Designing an antibody against a DUF2124 protein

The surface covered by this antibody Fv is a largely hydrophobic patch of helix, loop and strand, interspersed with charged side chains. It belongs to a DUF2124 domain-containing protein from Candidatus Methanosuratincola. All structures and binding outcomes here are computed predictions, and none is measured in the laboratory.

Target sequence: MLLESKVEVKGLSGLSKSFRAAVESIGKEGDMLFVGSPFTCLPFAEFLSYGIRDFPLKPFFMPSSEASKIREIVKDEGYGYQLGKLKAGTDYRIVTLLGGLAIPKYGVPPKVLKEAIDSLPGKKDKVAVCFQGSLRSPEWTNTFQFKYLIDTDLTVAME

Starting design: VH: EVQLVESGGGLVQPGGSLRLSCAASGFSIDESSMHWVRQAPGKGLEWVAGILKEFDETYYADSVKGRFTISADTSKNTAYLQMNSLRAEDTAVYYCARSGGLSNWYLAYWGQGTLVTVSS VL: DIQMTQSPSSLSASVGDRVTITCRASQFVFSILLAWYQQKPGKAPKLLIYGASNLASGVPSRFSGSGSGTDFTLTISSLQPEDFATYYCQQWFGGEITFGQGTKVEIK

Backbone model:
């Protein structure tokens, strides 16, 4: 059983640093697959890709469980990283699940997602990047063996 | 030049239906998300619906869910808003808007708006 | 649902004044998901600021944005006559898009 590590971080700087450390611990070569709902998760996939831009990992995005719609994430001079053309990786070293997958309006059943990911090539070590604990529930942690779970602190003061 | 032109607004009775169109030029509508944002007279902006055609995904504000349907026809480069079971509170100027790309959620381009009046 | 509350709802200021508008979210919002819009009477909104602090194309440098978490600020460093407008913040987090209620800036 692979070791699971959970890190609670503050702000975008803490998120980027923690993600970078997790990737460095797992491996910096091969392909990175970000998995999320396009509407909620793409900005974070691009932000995280920028934070590891000096690693030889090549980033890709899978919308929900739709493996046929995987796109590369590419650098754009005007806006940093953006989605490129339809193109799948050939050796996914790391699969990063983004918290938008657990939002009820846009969620994907964990078992359906696991089947889609299992069909893809590579070692596929799992990382979770959560907001408000969205991937901490048993339905996610029982379905996926996360090597790292990074949960961003979303504290709001009570009035 | 990116241009968005809305059409199909008008006067309709409560319970009626209306279809809005947003004709796009200067870009392909599958290169970004397309949105409808409305503004009631004297009021602020309210997002209504969005479509990310590249991923076949649609999104709705709770106030219109079940009554409105957003769609897109890439061959005509046009987005649509089918509005059913219209209510007086749906009276507004309806703007079509486009994000900056597939991964941008900022509404970088806006049409001129089309007025929908729901009145008996 | 995330609510965005702007302050003030309206203000009057003189040409040359520094104007500050705030937007408070009911929940944490990442700055990369926050935008500001300007709307002049009878016109469609126009994007001013994206990612909380980045100027959109063609926007004068007197406009700036800042903030993180729940508190975001739009600043006009030296108000010009053409800045008479209503300003809206907008967020995208948790799969919903919401606007603030708007801040009307009147010059006088």
């Amino acid at each position: 059983m692979l070791l699971e590590s959970k890190v609670e971080v503050k702000g975008l700087s803490g998120l980027s640093k923690s993600f970078r450390a997790a990737v460095e611990s797992i491996g910096k070569e091969g392909d990175m697959l970000f998995v999320g709902s396009p509407f909620t998760c793409l900005p974070f996939a691009e932000f995280l890709s920028y934070g590891i831009r000096d690693f030889p990992l090549k980033p890709f995005f899978m919308p929900s469980s739709e493996a046929s719609k995987i796109r590369e994430i590419v650098k754009d001079e005007g806006y940093g990283y953006q989605l490129g053309k339809l193109k799948a990786g050939t050796d996914y070293r790391i699969v990063t699940l983004l918290g938008g997958l657990a939002i009820p309006k846009y969620g994907v059943p964990p078992k359906v997602l696991k089947e889609a990911i299992d069909s893809l090539p590579g070692k596929k070590d799992k990382v979770a990047v959560c907001f408000q604990g969205s991937l901490r529930s048993p339905e996610w942690t029982n379905t996926f063996q996360f090597k790292y779970l990074i949960d961003t602190d979303l504290t709001v003061a009570m009035e | 030049e990116v241009q968005l032109v809305e059409s199909g607004g008008g006067l309709v009775q409560p319970g009626g239906s209306l279809r809005l169109s947003c004709a796009a030029s200067g870009f392909s509508i599958d290169e970004s998300s397309m949105h409808w944002v409305r503004q009631a007279p004297g009021k602020g902006l309210e997002w209504v619906a969005g479509i990310l055609k590249e991923f076949d995904e649609t999104y709705y504000a709770d106030s219109v869910k079940g009554r409105f349907t957003i769609s897109a026809d890439t061959s005509k480069n046009t987005a649509y808003l089918q509005m059913n079971s219209l209510r007086a509170e749906d009276t507004a100027v309806y703007y079509c808007a486009r994000s900056g790309g597939l991964s941008n959620w900022y509404l970088a381009y806006w049409g001129q708006g089309t007025l929908v009046t729901v009145s008996s | 649902d995330i609510q965005m509350t702007q302050s003030p709802s309206s203000l009057s200021a003189s040409v040359g004044d520094r104007v500050t508008i705030t937007c408070r979210a009911s929940q944490f919002v990442f700055s990369i998901l926050l935008a500001w819009y300007q709307q002049k009477p009878g016109k469609a909104p126009k994007l001013l600021i994206y990612g909380a602090s980045n100027l959109a194309s063609g926007v004068p440098s007197r406009f700036s944005g800042s903030g993180s978490g729940t508190d975001f600020t739009l600043t006009i460093s030296s108000l010009q006559p053409e800045d008479f407008a209503t300003y809206y913040c907008q967020q995208w987090f948790g799969g919903e898009i919401t606007f603030g209620q708007g801040t009307k800036v009147e010059i006088k």

Antibody residues are marked heavy or light and numbered sequentially along each chain; all others belong to the target. At the start, heavy CDR-H2 and CDR-H3 cover P38, F39 and L83, while the light chain covers L12, F44 and L154. Each variant is built on and compared with the reference, the best design so far.

Would heavy S103W + heavy W105K strengthen the antibody's grip on the target? No, the predicted grip weakens, and the reference stays. In CDR-H3, heavy S103 hydrogen-bonds to E46 and touches L42, while heavy W105 rests against F39 and P43. The variant cannot be placed reliably, so its contacts are unknown. Crowding a small polar site or putting a charge on a hydrophobic patch could each be responsible.

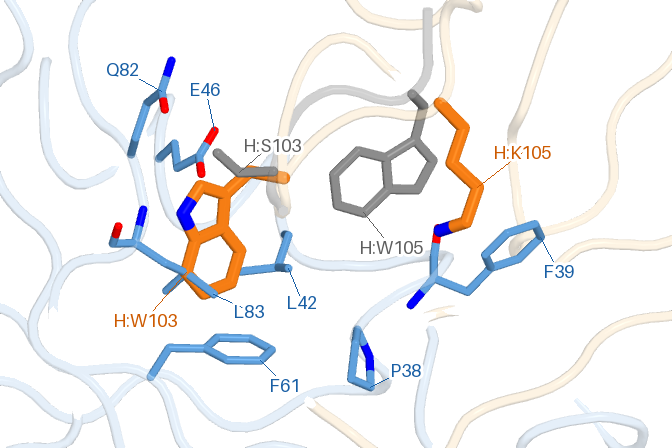
Heavy S103W + heavy W105K overlaid on the reference pose near F39, L42 and E46, with old side chains gray, new ones orange and target residues blue. Dashes in these pictures mark polar contacts in a single prediction; the description keeps to bonds found in a majority of the models.

How would heavy F55H + light E96D change the interaction? It is predicted to weaken it, so both changes are dropped. Heavy F55 in CDR-H2 lies against P38, P63 and L83, whereas light E96 in CDR-L3 makes no consistent contact. Again no dependable pose emerges. A more polar histidine may suit that greasy site poorly, though the pair cannot be separated.

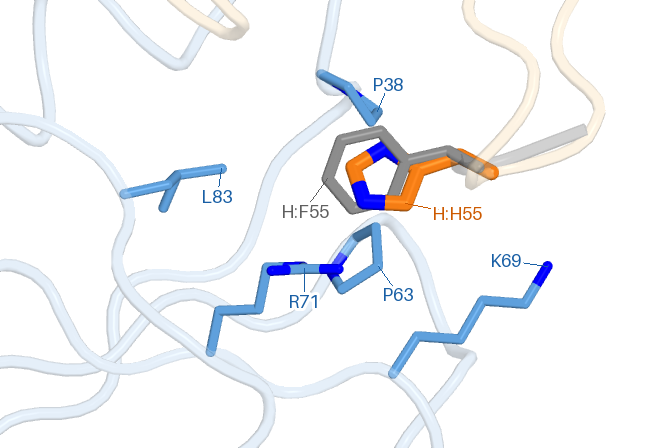
Heavy F55H overlaid on the reference pose beside P38, P63 and L83.

Heavy Y59M + heavy N104P: keep or toss? Keep; predicted binding improves, and this becomes the reference. Methionine preserves the tyrosine's contacts with F39 and target Y106. Heavy N104 only grazes Y79 and Q82, but the proline sits against F39. The pose shifts, bringing heavy E57 against F39 too and loosening the packing around heavy S103. Fuller nonpolar cover of F39 plausibly helps, although neither change can claim the credit alone.

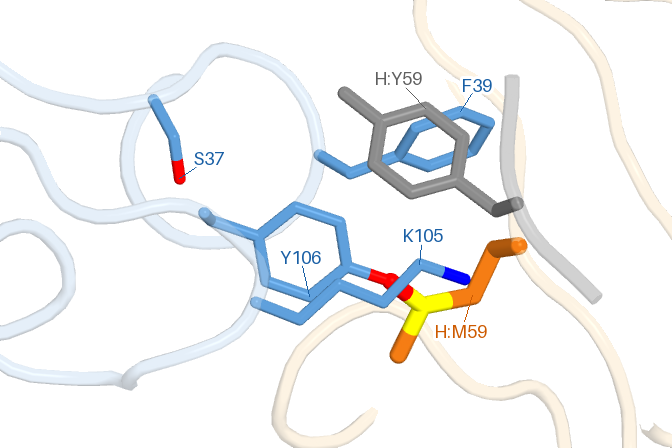
Heavy Y59M beside F39, K105 and target Y106.

Is the heavy E57W variant an improvement over the reference? No, it is a predicted step backward and is set aside. This CDR-H2 glutamate touches P38 and F39 and hydrogen-bonds to the F39 backbone. Tryptophan retains only the packing against F39. New contacts elsewhere, including light W92 bonding to that backbone, apparently fail to compensate, suggesting that the position needs a polar partner more than bulk.

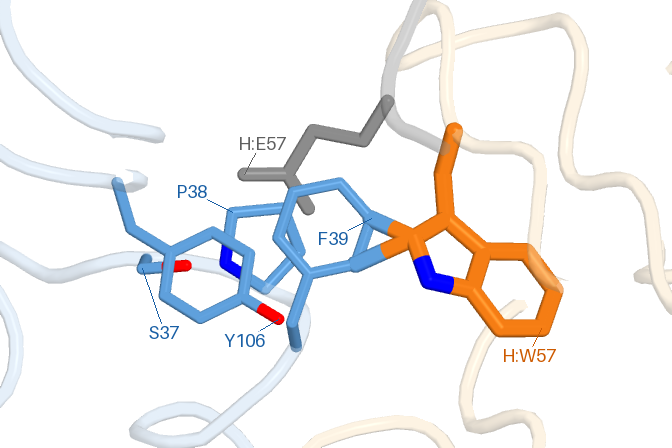
Heavy E57W near P38, F39 and target Y106.

Would heavy L52I tighten the grip? Yes, it strengthens modelled binding and is carried forward. Both side chains lie against P38 and F39 from CDR-H2. Elsewhere, light I32 regains a contact with L12 and light Y50 loses one with G78. Isoleucine's branching may fit the site better, but the contacts themselves offer no clear explanation.

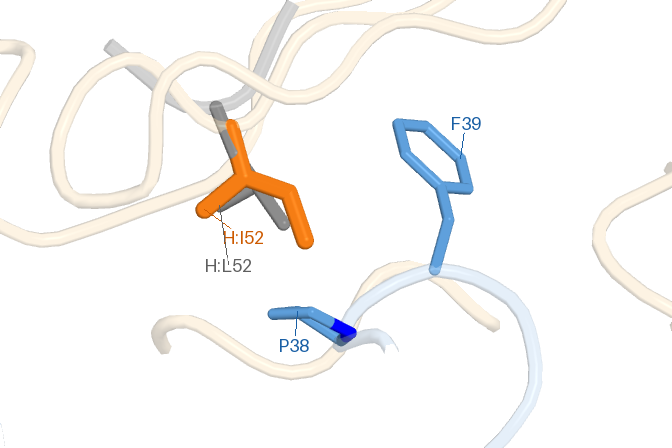
Heavy L52I against P38 and F39.

How would heavy I51T + heavy S103N affect the interaction? It would weaken it sharply, by prediction, so the reference stands. Heavy position 51 in CDR-H2 only brushes F39, before and after. The asparagine keeps the hydrogen bond to E46, adds one to the Y81 backbone and touches Q82, so the contacts do not account for the loss. A polar threonine might disturb the base of CDR-H2, but either change could be at fault.

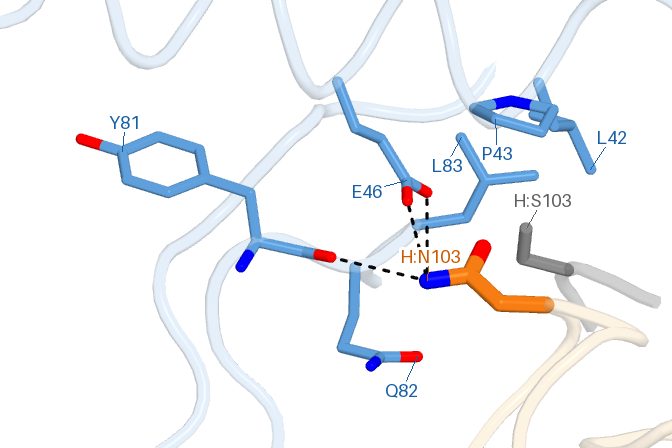
Heavy S103N near E46, Y81 and Q82.

Heavy E57D: keep it or toss it? Keep; the computed binding improves, giving a new reference. Aspartate holds on to P38, F39 and the backbone hydrogen bond, and also touches and hydrogen-bonds to target Y106. Nearby, heavy W47 meets F39 and the heavy T58 backbone bonds to K105, while heavy M59 leaves target Y106. The shorter acid seems to let this edge of the antibody settle closer.

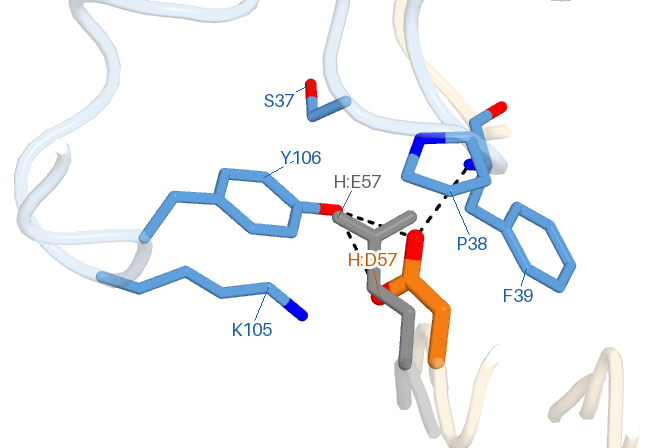
Heavy E57D beside P38, F39, K105 and target Y106.

Does the heavy I51P variant improve on the reference? No, it is a large step backward in predicted binding and is discarded. The isoleucine hardly reaches F39, yet with proline no trustworthy pose is found. Proline lacks a backbone NH and restricts the chain's geometry, so it probably distorts the strand leading into CDR-H2. A residue can matter while making little contact.

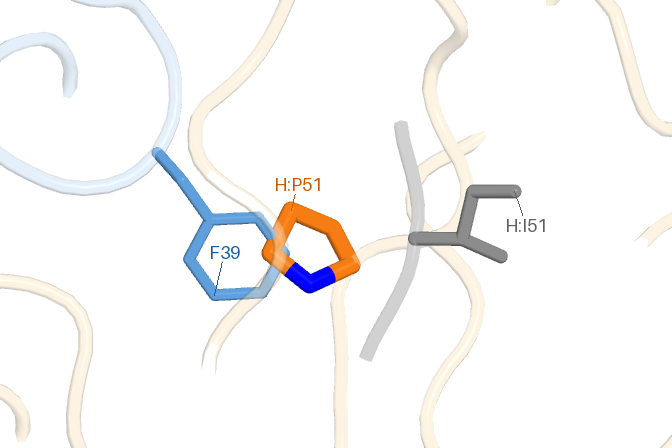
Heavy I51P overlaid on the reference pose near F39.

Would heavy E54V + heavy G100I give a firmer hold? No, predicted binding stays roughly where it is, and the reference is retained. Valine gives up the salt bridge from heavy E54 to R71 and only skims K69 and R71. In CDR-H3, isoleucine leans on Y79, where glycine merely grazes Q82. Heavy D57 also gains a salt bridge with K105. Gains and losses may cancel, so the tie does not show that the R71 bridge is worthless.

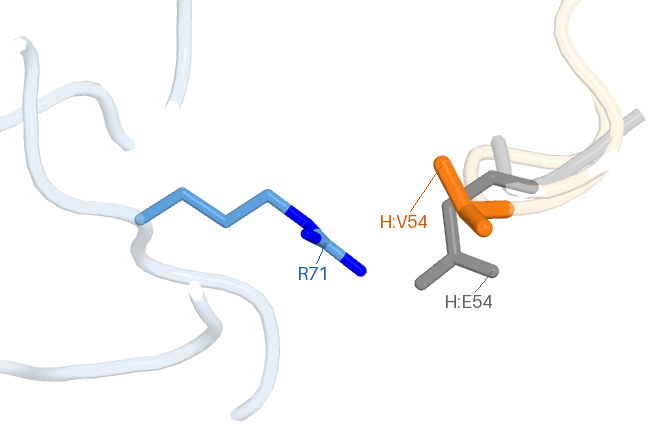
Heavy E54V next to R71.

What would heavy A108I + light F93M do to the interaction? They are expected to weaken it, and neither is kept. The isoleucine gives CDR-H3 a contact with Y79 that alanine lacks. In CDR-L3, however, light F93 nestles against F131 and L154, while methionine barely reaches L154. Losing the ring is a plausible cause, though this pair does not isolate it.

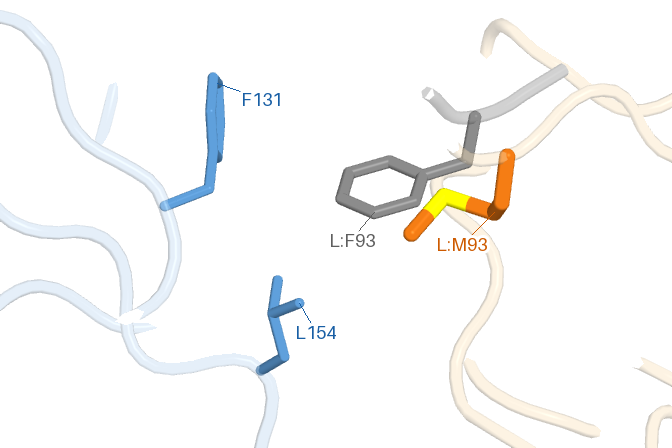
Light F93M near F131 and L154.

Heavy I51V + light Y50N: worth keeping? Yes; modelled binding improves, and the variant takes over as the reference. Valine brushes F39 just as isoleucine does and, unlike threonine or proline, preserves both nonpolar character and an ordinary backbone. Light Y50, beside CDR-L2, rests on Y79, whereas asparagine only skirts G78, Y79 and G80. Removing bulk may ease the fit, but the contacts reveal neither the reason nor which change helps.

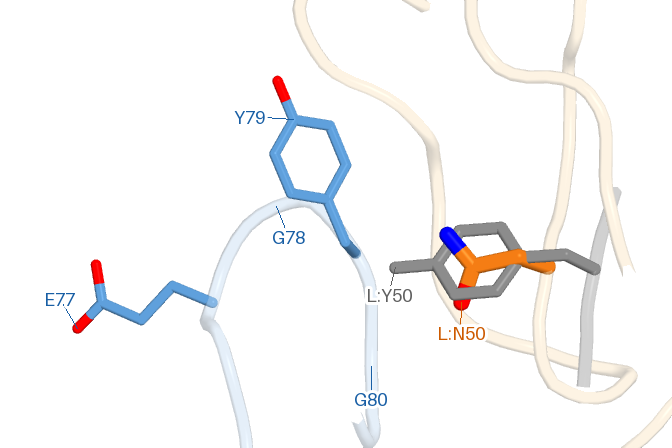
Light Y50N beside G78, Y79 and G80.

Is the light F93I variant better than the reference? No, the prediction is worse, so phenylalanine stays. Like methionine, isoleucine loses F131 and scarcely touches L154; light I32 also loses contact with target Y50. With the change made alone, the inference is firmer: hydrophobicity is not enough here, and the ring's reach and flat face seem to matter.

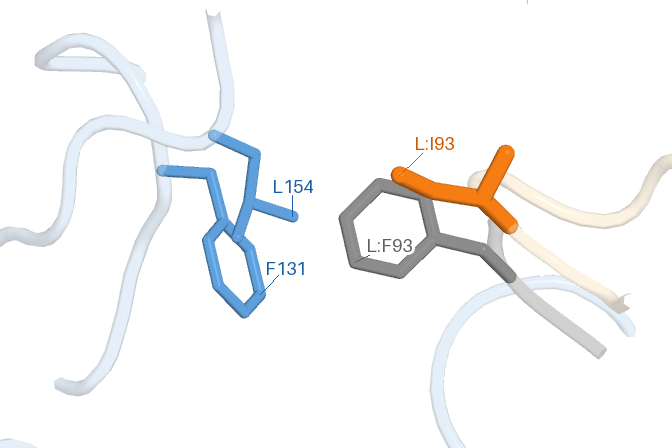
Light F93I near F131 and L154.

Would light G94S strengthen the grip? No, computed binding is about the same, and the reference keeps its glycine. This CDR-L3 position lies at the fringe of T40, and serine adds only a glancing contact with target I103. There appears to be room for a small side chain but little for it to do.

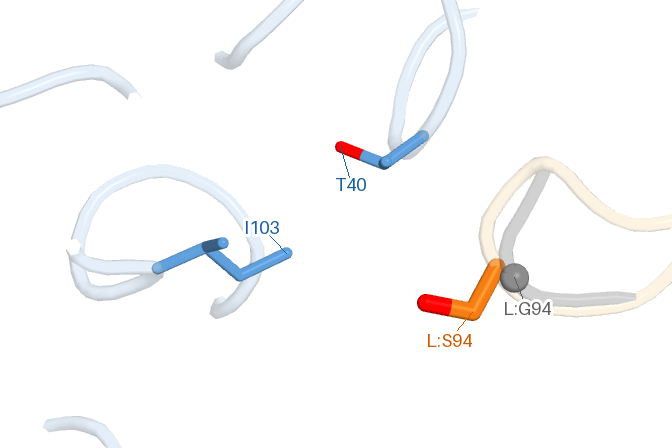
Light G94S near T40 and target I103.

How would heavy F55W + light F28V alter the interaction? Predicted binding would weaken, so the reference is unchanged. Tryptophan keeps the phenylalanine's contacts with P38, P63 and L83 but trades K69 for L42. In CDR-L1, valine touches L12, where light F28 covers G11. The larger heavy-chain ring may fit awkwardly, or the smaller light-chain residue may cover too little; the pair leaves this open.

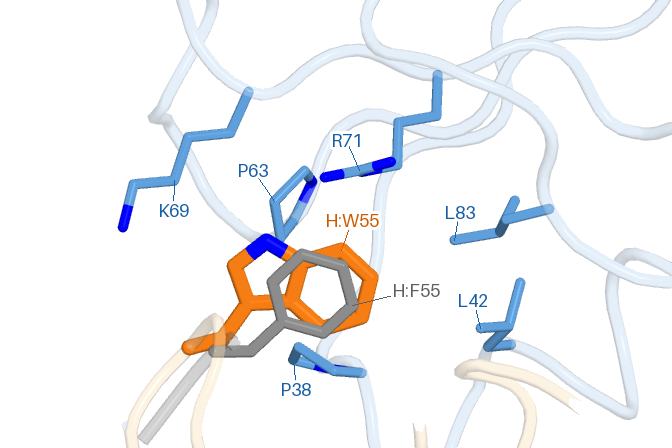
Heavy F55W among P38, L42, P63, K69 and L83.

The best design overall carries heavy I51V + heavy L52I + heavy E57D + heavy Y59M + heavy N104P + light Y50N. Its predicted binding is far better than that of the start, and its interface is modelled with confidence.

Final design: VH: EVQLVESGGGLVQPGGSLRLSCAASGFSIDESSMHWVRQAPGKGLEWVAGVIKEFDDTMYADSVKGRFTISADTSKNTAYLQMNSLRAEDTAVYYCARSGGLSPWYLAYWGQGTLVTVSS VL: DIQMTQSPSSLSASVGDRVTITCRASQFVFSILLAWYQQKPGKAPKLLINGASNLASGVPSRFSGSGSGTDFTLTISSLQPEDFATYYCQQWFGGEITFGQGTKVEIK

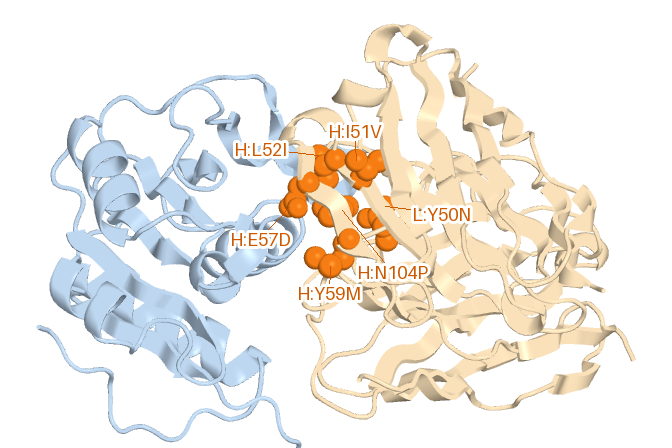
The whole final complex, with the target pale blue, the antibody pale orange and side chains that differ from the start as orange spheres.

The predictions favor close nonpolar cover of the target's P38, F39 and P43. Heavy H35, W47, I52, M59 and P104 surround F39, while heavy W105 and light L33 and W92 cover P43. Isoleucine is preferred to leucine at heavy 52. Phenylalanine suits light 93, against F131 and L154, and is the safest choice seen at heavy 55, against P38, P63 and L83. Light F30 and I32 extend the hydrophobic cover over L12, F44 and F47.

Among polar contacts, the predictions favor a short acid at heavy 57, bonding to the F39 backbone and target Y106. The best design also retains the small heavy S103 at E46 and heavy E54 at R71, although neither is tested alone. Heavy 51 appears to want valine or isoleucine.

The predictions argue against proline at heavy 51, tryptophan at heavy 57 and aliphatic replacements for light F93. On the weaker evidence of paired changes, they also discourage threonine at heavy 51, larger residues at heavy 103, lysine at heavy 105, and histidine or tryptophan at heavy 55. Extra contacts alone do not ensure better predicted binding.